# A nanobody against bacterial cytidine deaminase

Our starting design is a nanobody that sits against a helix and a neighboring strand of a bacterial cytidine deaminase. Every structure and binding effect here is a computed prediction rather than a measurement.

The target: MTRISDEEVKRLIAAATECREHAYAPYSRHTVGAAVLDGEGGIHAGCNIEFVTLQQTVHAERTAILKMVASGQRQLRAVAVVGPYSGIPCAECRQAIWEFACADPTVTVVSAPTDSEMELVELGEIYPRPYGPETKNIDPRDY

The starting binder: QVQLQESGGGLVQAGGSLRLSCAASGNSYSLSFLGWYRQAPGKEREFVAAITRRGIIVYADSVKGRFTISRDNAKNTVYLQMNSLKPEDTAVYYCASNIGGYWGQGTQVTVSS

This is the structural model for those sequences.
């Protein structure tokens, strides 16, 4: 997979920042935005959505992925996370990102916190030796 | 669905100015991040500028300081003010939605030396 450009990073951050304004976080007051770049160059944005039953809360990364998949796309090339703190995804979100990474550990993860420097890492650095669709001989692009 | 219609292209001398307009229609989410791409003959399509509904702006390095993007949310219209035009700005300019990757038919901009 081709490494994403600086311009693509900026567009992902802009989309994530825009969608963050719609976050529903009355219980924590912690708002997060995310955006994913699909395999055809489209962007899909999301934000965190909390419920009074907090375990039902959906992270920004997951909402962005759900929008990408609902639009018919199956390949994720990059994800950006914007919030007050580090946007390195939690373990659950790493698993969700891996589902559509199409077994490519070089998928770019962009952490764009307001309290520190932006960071770019590859998915395989934060989720080594993953369990995914390829473990079951499934390619998401076939479905 | 998303529809994007460009206008305002034309021929201009180097150093001159043009203003492009794009009328957009579609669902609110698909129109939340509109902008411009361009494609010169023999080159790949490249990003020019984009603006979110709330006014977050991204420019390509090659146009920063010379081009200004703006939008009128009531009309769902995006504008690209192009100043200090150079012959290398010659291209077909496409209005685009960055959400989902939609493009218009394009408008030709030609900058003569």
């Amino acid at each position: 997979m081709t490494r994403i450009s600086d311009e693509e990073v900026k567009r992902l951050i802009a989309a994530a920042t825009e969608c963050r304004e719609h976050a529903y976080a009355p219980y924590s007051r912690h708002t997060v935005g995310a955006a994913v770049l699909d395999g055809e160059g489209g962007i899909h944005a999301g934000c965190n959505i909390e419920f009074v039953t907090l375990q039902q809360t959906v992270h920004a990364e997951r909402t962005a992925i759900l929008k990408m998949v609902a639009s018919g796309q199956r390949q994720l090339r990059a994800v950006a996370v914007v919030g007050p703190y580090s946007g390195i995804p939690c373990a659950e979100c790493r698993q969700a990102i891996w589902e559509f990474a199409c077994a490519d550990p070089t998928v770019t993860v962009v952490s764009a916190p307001t309290d520190s420097e932006m960071e770019l890492v590859e998915l395989g650095e934060i989720y080594p030796r993953p369990y995914g669709p390829e473990t079951k001989n499934i390619d998401p692009r076939d479905y | 669905q998303v529809q994007l219609q460009e206008s305002g292209g034309g021929l201009v001398q180097a150093g001159g100015s043009l203003r492009l307009s794009c009328a957009a229609s579609g669902n609110s989410y698909s129109l939340s991040f509109l902008g411009w791409y361009r494609q010169a003959p023999g080159k790949e399509r490249e990003f020019v500028a984009a603006i979110t509904r709330r006014g977050i702006i991204v420019y390509a390095d090659s146009v920063k300081g010379r081009f200004t993007i703006s939008r009128d949310n009531a009309k769902n219209t995006v504008y690209l003010q192009m100043n200090s035009l150079k012959p290398e700005d010659t291209a077909v300019y496409y209005c685009a939605s960055n959400i989902g990757g939609y493009w218009g038919q394009g408008t030709q901009v030609t900058v003569s030396s």

Numbering runs sequentially along each chain, without an antibody scheme. The binder's CDR1 and CDR2 loops, with some framework residues, cover the target helix from Glu7 to Glu21. CDR3 pairs with the strand at target Ile43. This is our first working design, and each mutant is built on and compared with the working design of the moment.

## CDR1, CDR2 and the strand beside them

We begin with Tyr29→Ser + Thr52→Tyr. Binder Tyr29 hydrogen-bonds to the backbone of target Ala45 and leans on Lys67, while binder Thr52 touches target Ala14 and hydrogen-bonds to Glu18. The pair is predicted to be strongly deleterious. No reliable pose emerges, and either lost contacts or added bulk could be responsible.

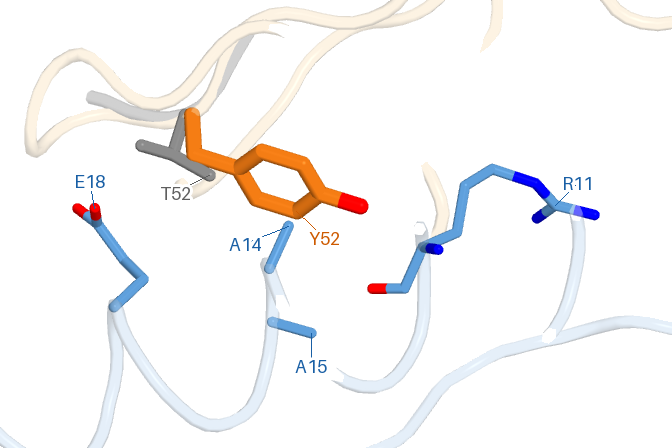
Thr52→Tyr, overlaid on the earlier pose near target Arg11, Ala14, Ala15 and Glu18, with the old side chain gray, the new one orange and target residues blue. Throughout, dashed lines are the polar contacts of just the one model drawn; only those that persist from model to model count as bonds in the text.

Ser32→Tyr changes a CDR1 residue that only grazes target Glu18. Predicted affinity decreases sharply. The binder cannot be placed with confidence, perhaps because there is no room for a ring here.

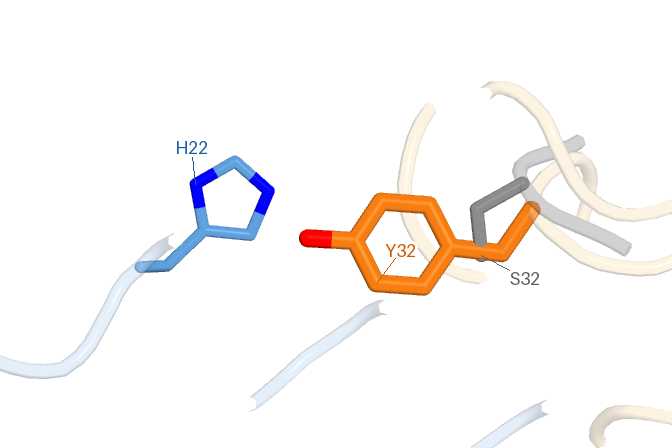
Ser32→Tyr, with target His22.

Now take Thr52→Arg + Gly100→Met. The threonine sits against target Ala14 and Glu18, and the CDR3 glycine shares a backbone hydrogen bond with target Ile43. By the model, this mutant is far less likely to bind. Its pose is uncertain, and either longer side chain might crowd the interface.

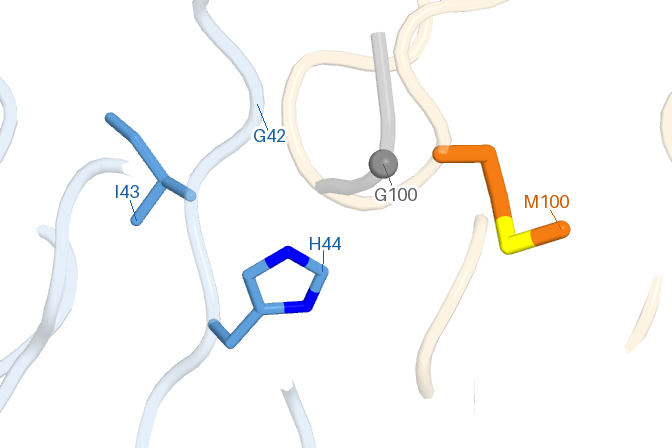
Gly100→Met, overlaid on the earlier pose beside target Gly42, Ile43 and His44.

Arg54→Ser + Val58→Ile alters two parts of CDR2. The arginine lies against target Glu18 and Glu21, its backbone hydrogen-bonded to Glu18, while the valine rests on target Lys10 and Arg11. The combination is predicted to be neutral, so the working design stays. Ser54 keeps the backbone bond and adds another hydrogen bond to Glu18, and Ile58 packs where valine did. Both seem to preserve what matters.

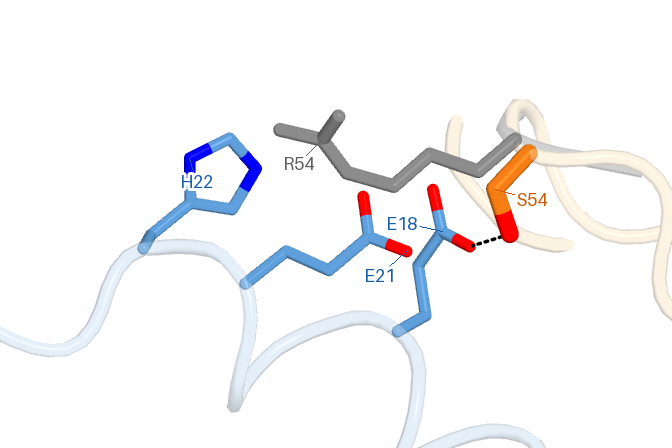
Arg54→Ser, with target Glu18, Glu21 and His22.

Phe33→Gly removes a CDR1 ring that covers target Arg11, Ala14 and Ala15. This is predicted to weaken binding greatly, and no dependable pose results. The two small alanines probably leave a shallow nonpolar patch that the ring fills and glycine cannot.

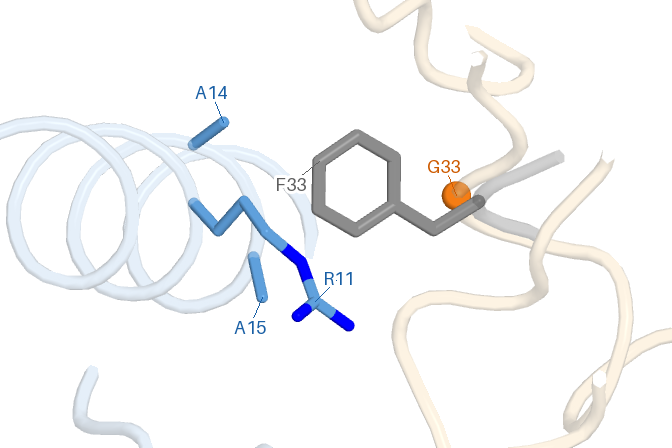
Phe33→Gly, with target Arg11, Ala14 and Ala15.

In Arg53→Asn + Arg54→Asn, both original residues hydrogen-bond to target Glu18 through their backbones, and Arg54 also touches target Glu21. Predicted affinity decreases steeply. Asn53 hardly reaches Glu18, yet Asn54 hydrogen-bonds to both glutamates. These contacts do not readily explain so large a loss.

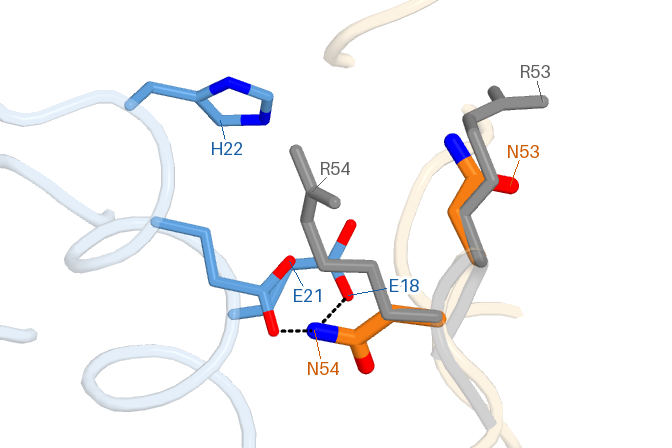
Arg53→Asn + Arg54→Asn, with target Glu18, Glu21 and His22.

Gly100→His changes only the glycine whose backbone pairs with target Ile43. The replacement is predicted to be highly deleterious, leaving no trustworthy pose. This close approach to the strand may depend on glycine's small size or flexible backbone.

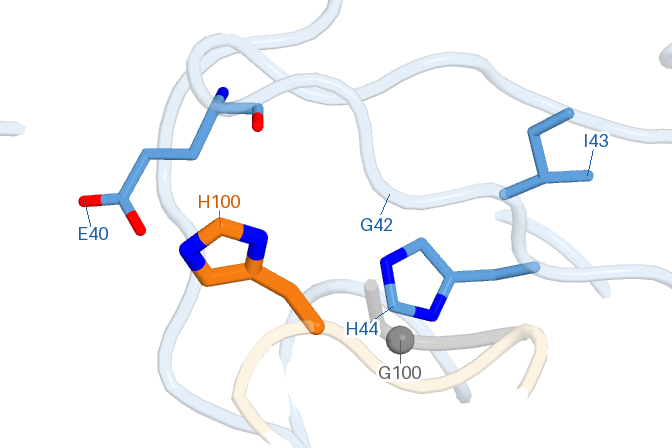
Gly100→His, with target Glu40, Gly42, Ile43 and His44.

Next comes Ser32→Pro + Arg54→Ile. The serine brushes target Glu18, and the arginine contacts Glu18 and Glu21. The model makes this mutant much less likely to bind and gives it no convincing placement. Proline could distort CDR1, or isoleucine could deprive the glutamates of a polar partner, and we cannot separate the two.

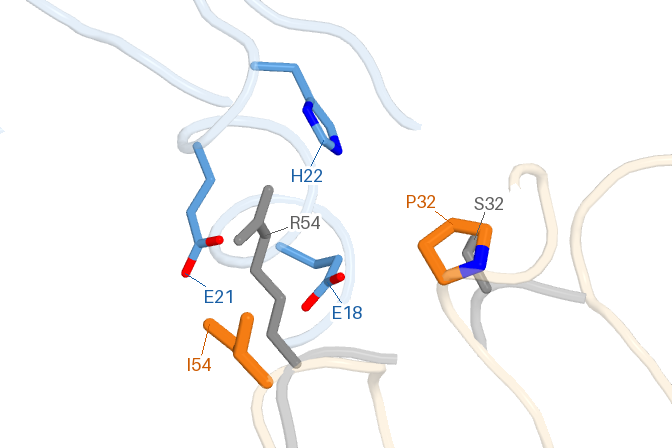
Ser32→Pro + Arg54→Ile, with target Glu18, Glu21 and His22.

## CDR3 between strand and helix

Consider Arg53→Tyr + Ile99→Met. The arginine's backbone hydrogen-bonds to target Glu18, and the isoleucine rests on target Ile43. Together they are predicted to strengthen binding, and this mutant becomes the working design. Tyr53 makes little contact with Glu18, while Met99 reaches target Ala15 and Ala45. Flexible methionine may suit the nonpolar space between helix and strand, although neither replacement is tested alone.

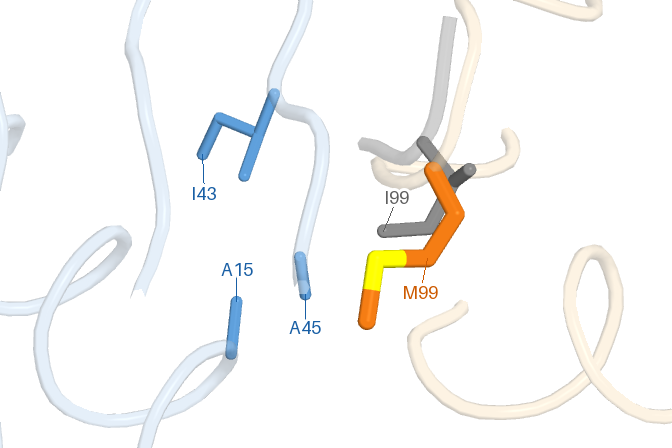
Ile99→Met, with target Ala15, Ile43 and Ala45.

Next door, Gly100→Leu adds a nonpolar side chain at the backbone contact with target Ile43. We see a large decrease in predicted affinity. Leu100 loses the hydrogen bond and only skims Ile43. Since histidine fares similarly, the problem is probably bulk or backbone shape more than polarity.

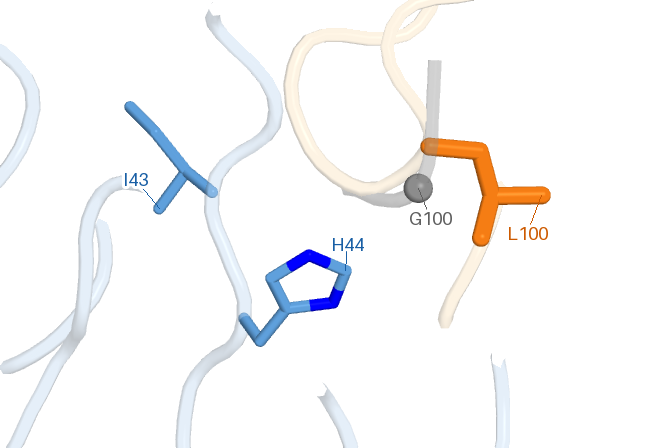
Gly100→Leu, with target Ile43 and His44.

Asn98→Ile replaces a CDR3 side chain that hydrogen-bonds to target Arg11. It is predicted to be beneficial, and we carry it into the working design. Ile98 itself scarcely meets target Ile43. Elsewhere, binder Arg54 gains a salt bridge to target Glu21, and binder Met99 loses contact with target Ala45. The local contacts do not explain the gain, which may reflect a small shift in how the binder sits.

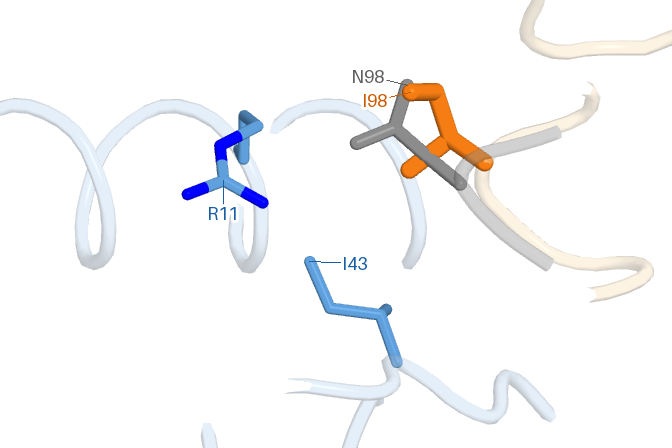
Asn98→Ile, with target Arg11 and Ile43.

## Along the target helix

Val58→Gln puts a polar amide where valine lies against target Lys10 and Arg11. Binding is predicted to weaken greatly. Gln58 hydrogen-bonds to the backbone of target Glu7, but the valine's packing disappears, as do binder Phe47's contact with Glu7 and binder Arg54's salt bridge to Glu21. One hydrogen bond apparently cannot make up for those losses.

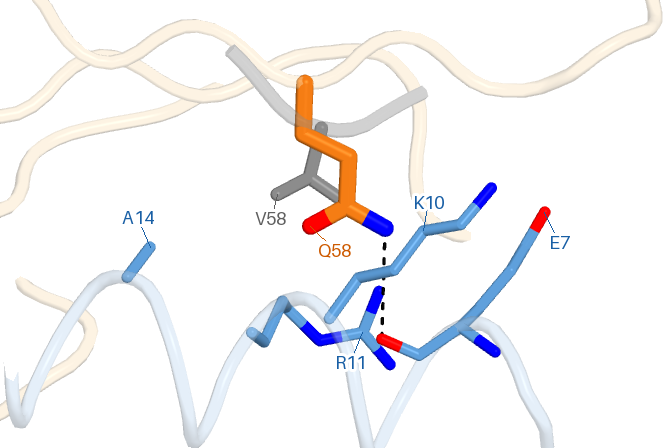
Val58→Gln, with target Glu7, Lys10, Arg11 and Ala14.

Phe33→Trp enlarges the ring over target Arg11, Ala14 and Ala15. This mutant is far less likely to bind, by the model, and its pose is unresolved. Taken with the glycine result, that suggests a space closely matched to phenylalanine.

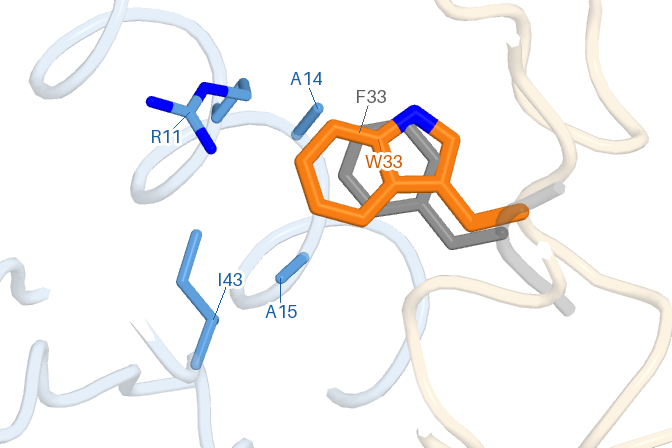
Phe33→Trp, with target Arg11, Ala14, Ala15 and Ile43.

With Thr52→Asn, we return to the residue that touches target Ala14 and hydrogen-bonds to Glu18. The predicted effect is strongly deleterious, with no credible pose. Asparagine can form hydrogen bonds too, so threonine's compact shape and methyl group probably matter.

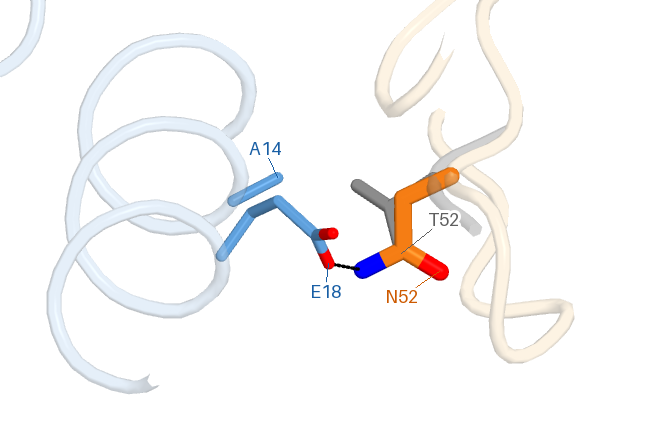
Thr52→Asn, with target Ala14 and Glu18.

Thr52→Asp brings a negative charge to that same contact with target Ala14 and Glu18. Predicted affinity decreases. The binder adopts a different pose, in which Asp52 lies against target Lys10 and forms a salt bridge with it. Losing threonine's fit, together with repulsion from Glu18, may drive the move.

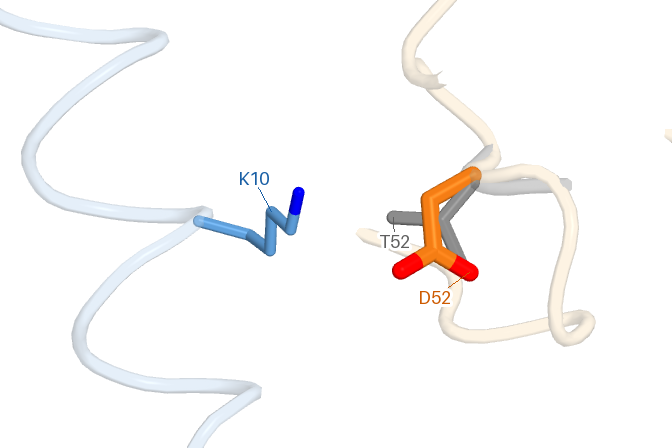
Thr52→Asp near target Lys10, with the earlier binder overlaid on the new pose.

Now consider Ser32→Ala + Arg54→Ser. In the working design, Ser32 rests against target Glu18, and Arg54 forms salt bridges with target Glu18 and Glu21. Predicted affinity is about unchanged, and the pair is not carried forward. Ala32 only grazes Glu18, while Ser54 holds it through backbone and side-chain hydrogen bonds, which may compensate for the lost salt bridges.

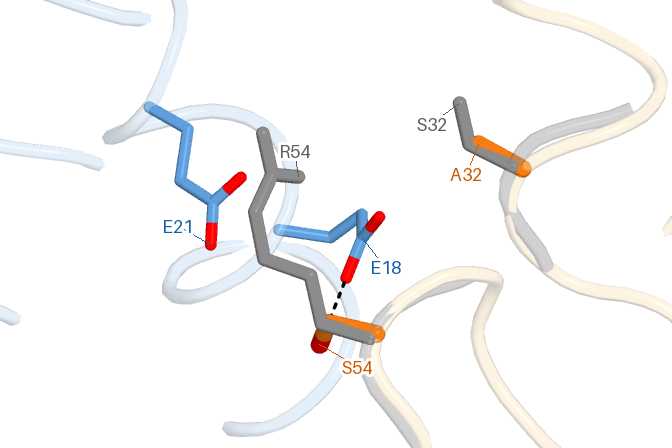
Ser32→Ala + Arg54→Ser, with target Glu18 and Glu21.

## The interface as a whole

The best design carries Arg53→Tyr + Asn98→Ile + Ile99→Met. It is predicted to bind better than the start, with a confidently modelled interface.

Its sequence: QVQLQESGGGLVQAGGSLRLSCAASGNSYSLSFLGWYRQAPGKEREFVAAITYRGIIVYADSVKGRFTISRDNAKNTVYLQMNSLKPEDTAVYYCASIMGGYWGQGTQVTVSS

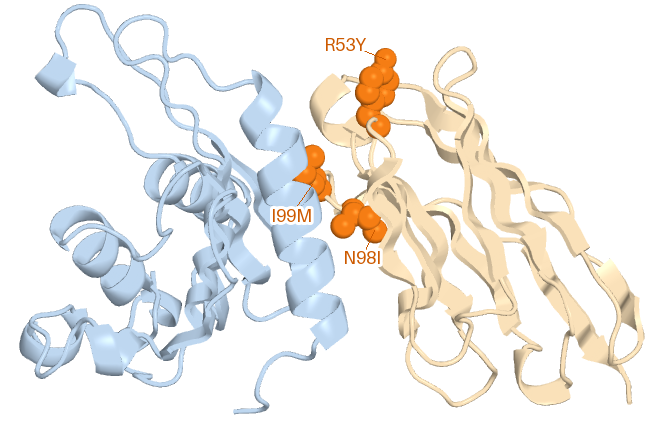
The final complex, with the target pale blue, the binder pale orange and side chains that differ from the start as orange spheres.

So what does this target want? The predictions favor a close fit along its helix: binder Phe33 over target Arg11, Ala14 and Ala15, binder Thr52 between target Ala14 and Glu18, and valine or isoleucine at binder position 58 against target Lys10 and Arg11. At binder position 54, arginine and serine both appear to suit the target's glutamates, so a positive charge seems optional. Binder Tyr29, Tyr37, Phe47 and Ile56 also make contacts, though none is tested alone.

In CDR3, the predictions favor isoleucine at 98, methionine at 99 (introduced together with Tyr53) and glycine at 100, even though that glycine's bond to the strand is absent from the final model. They argue against a large ring at binder position 32, shrinking or enlarging Phe33, replacing Thr52, adding bulk at 100, and trading the nonpolar packing at 58 for a hydrogen bond.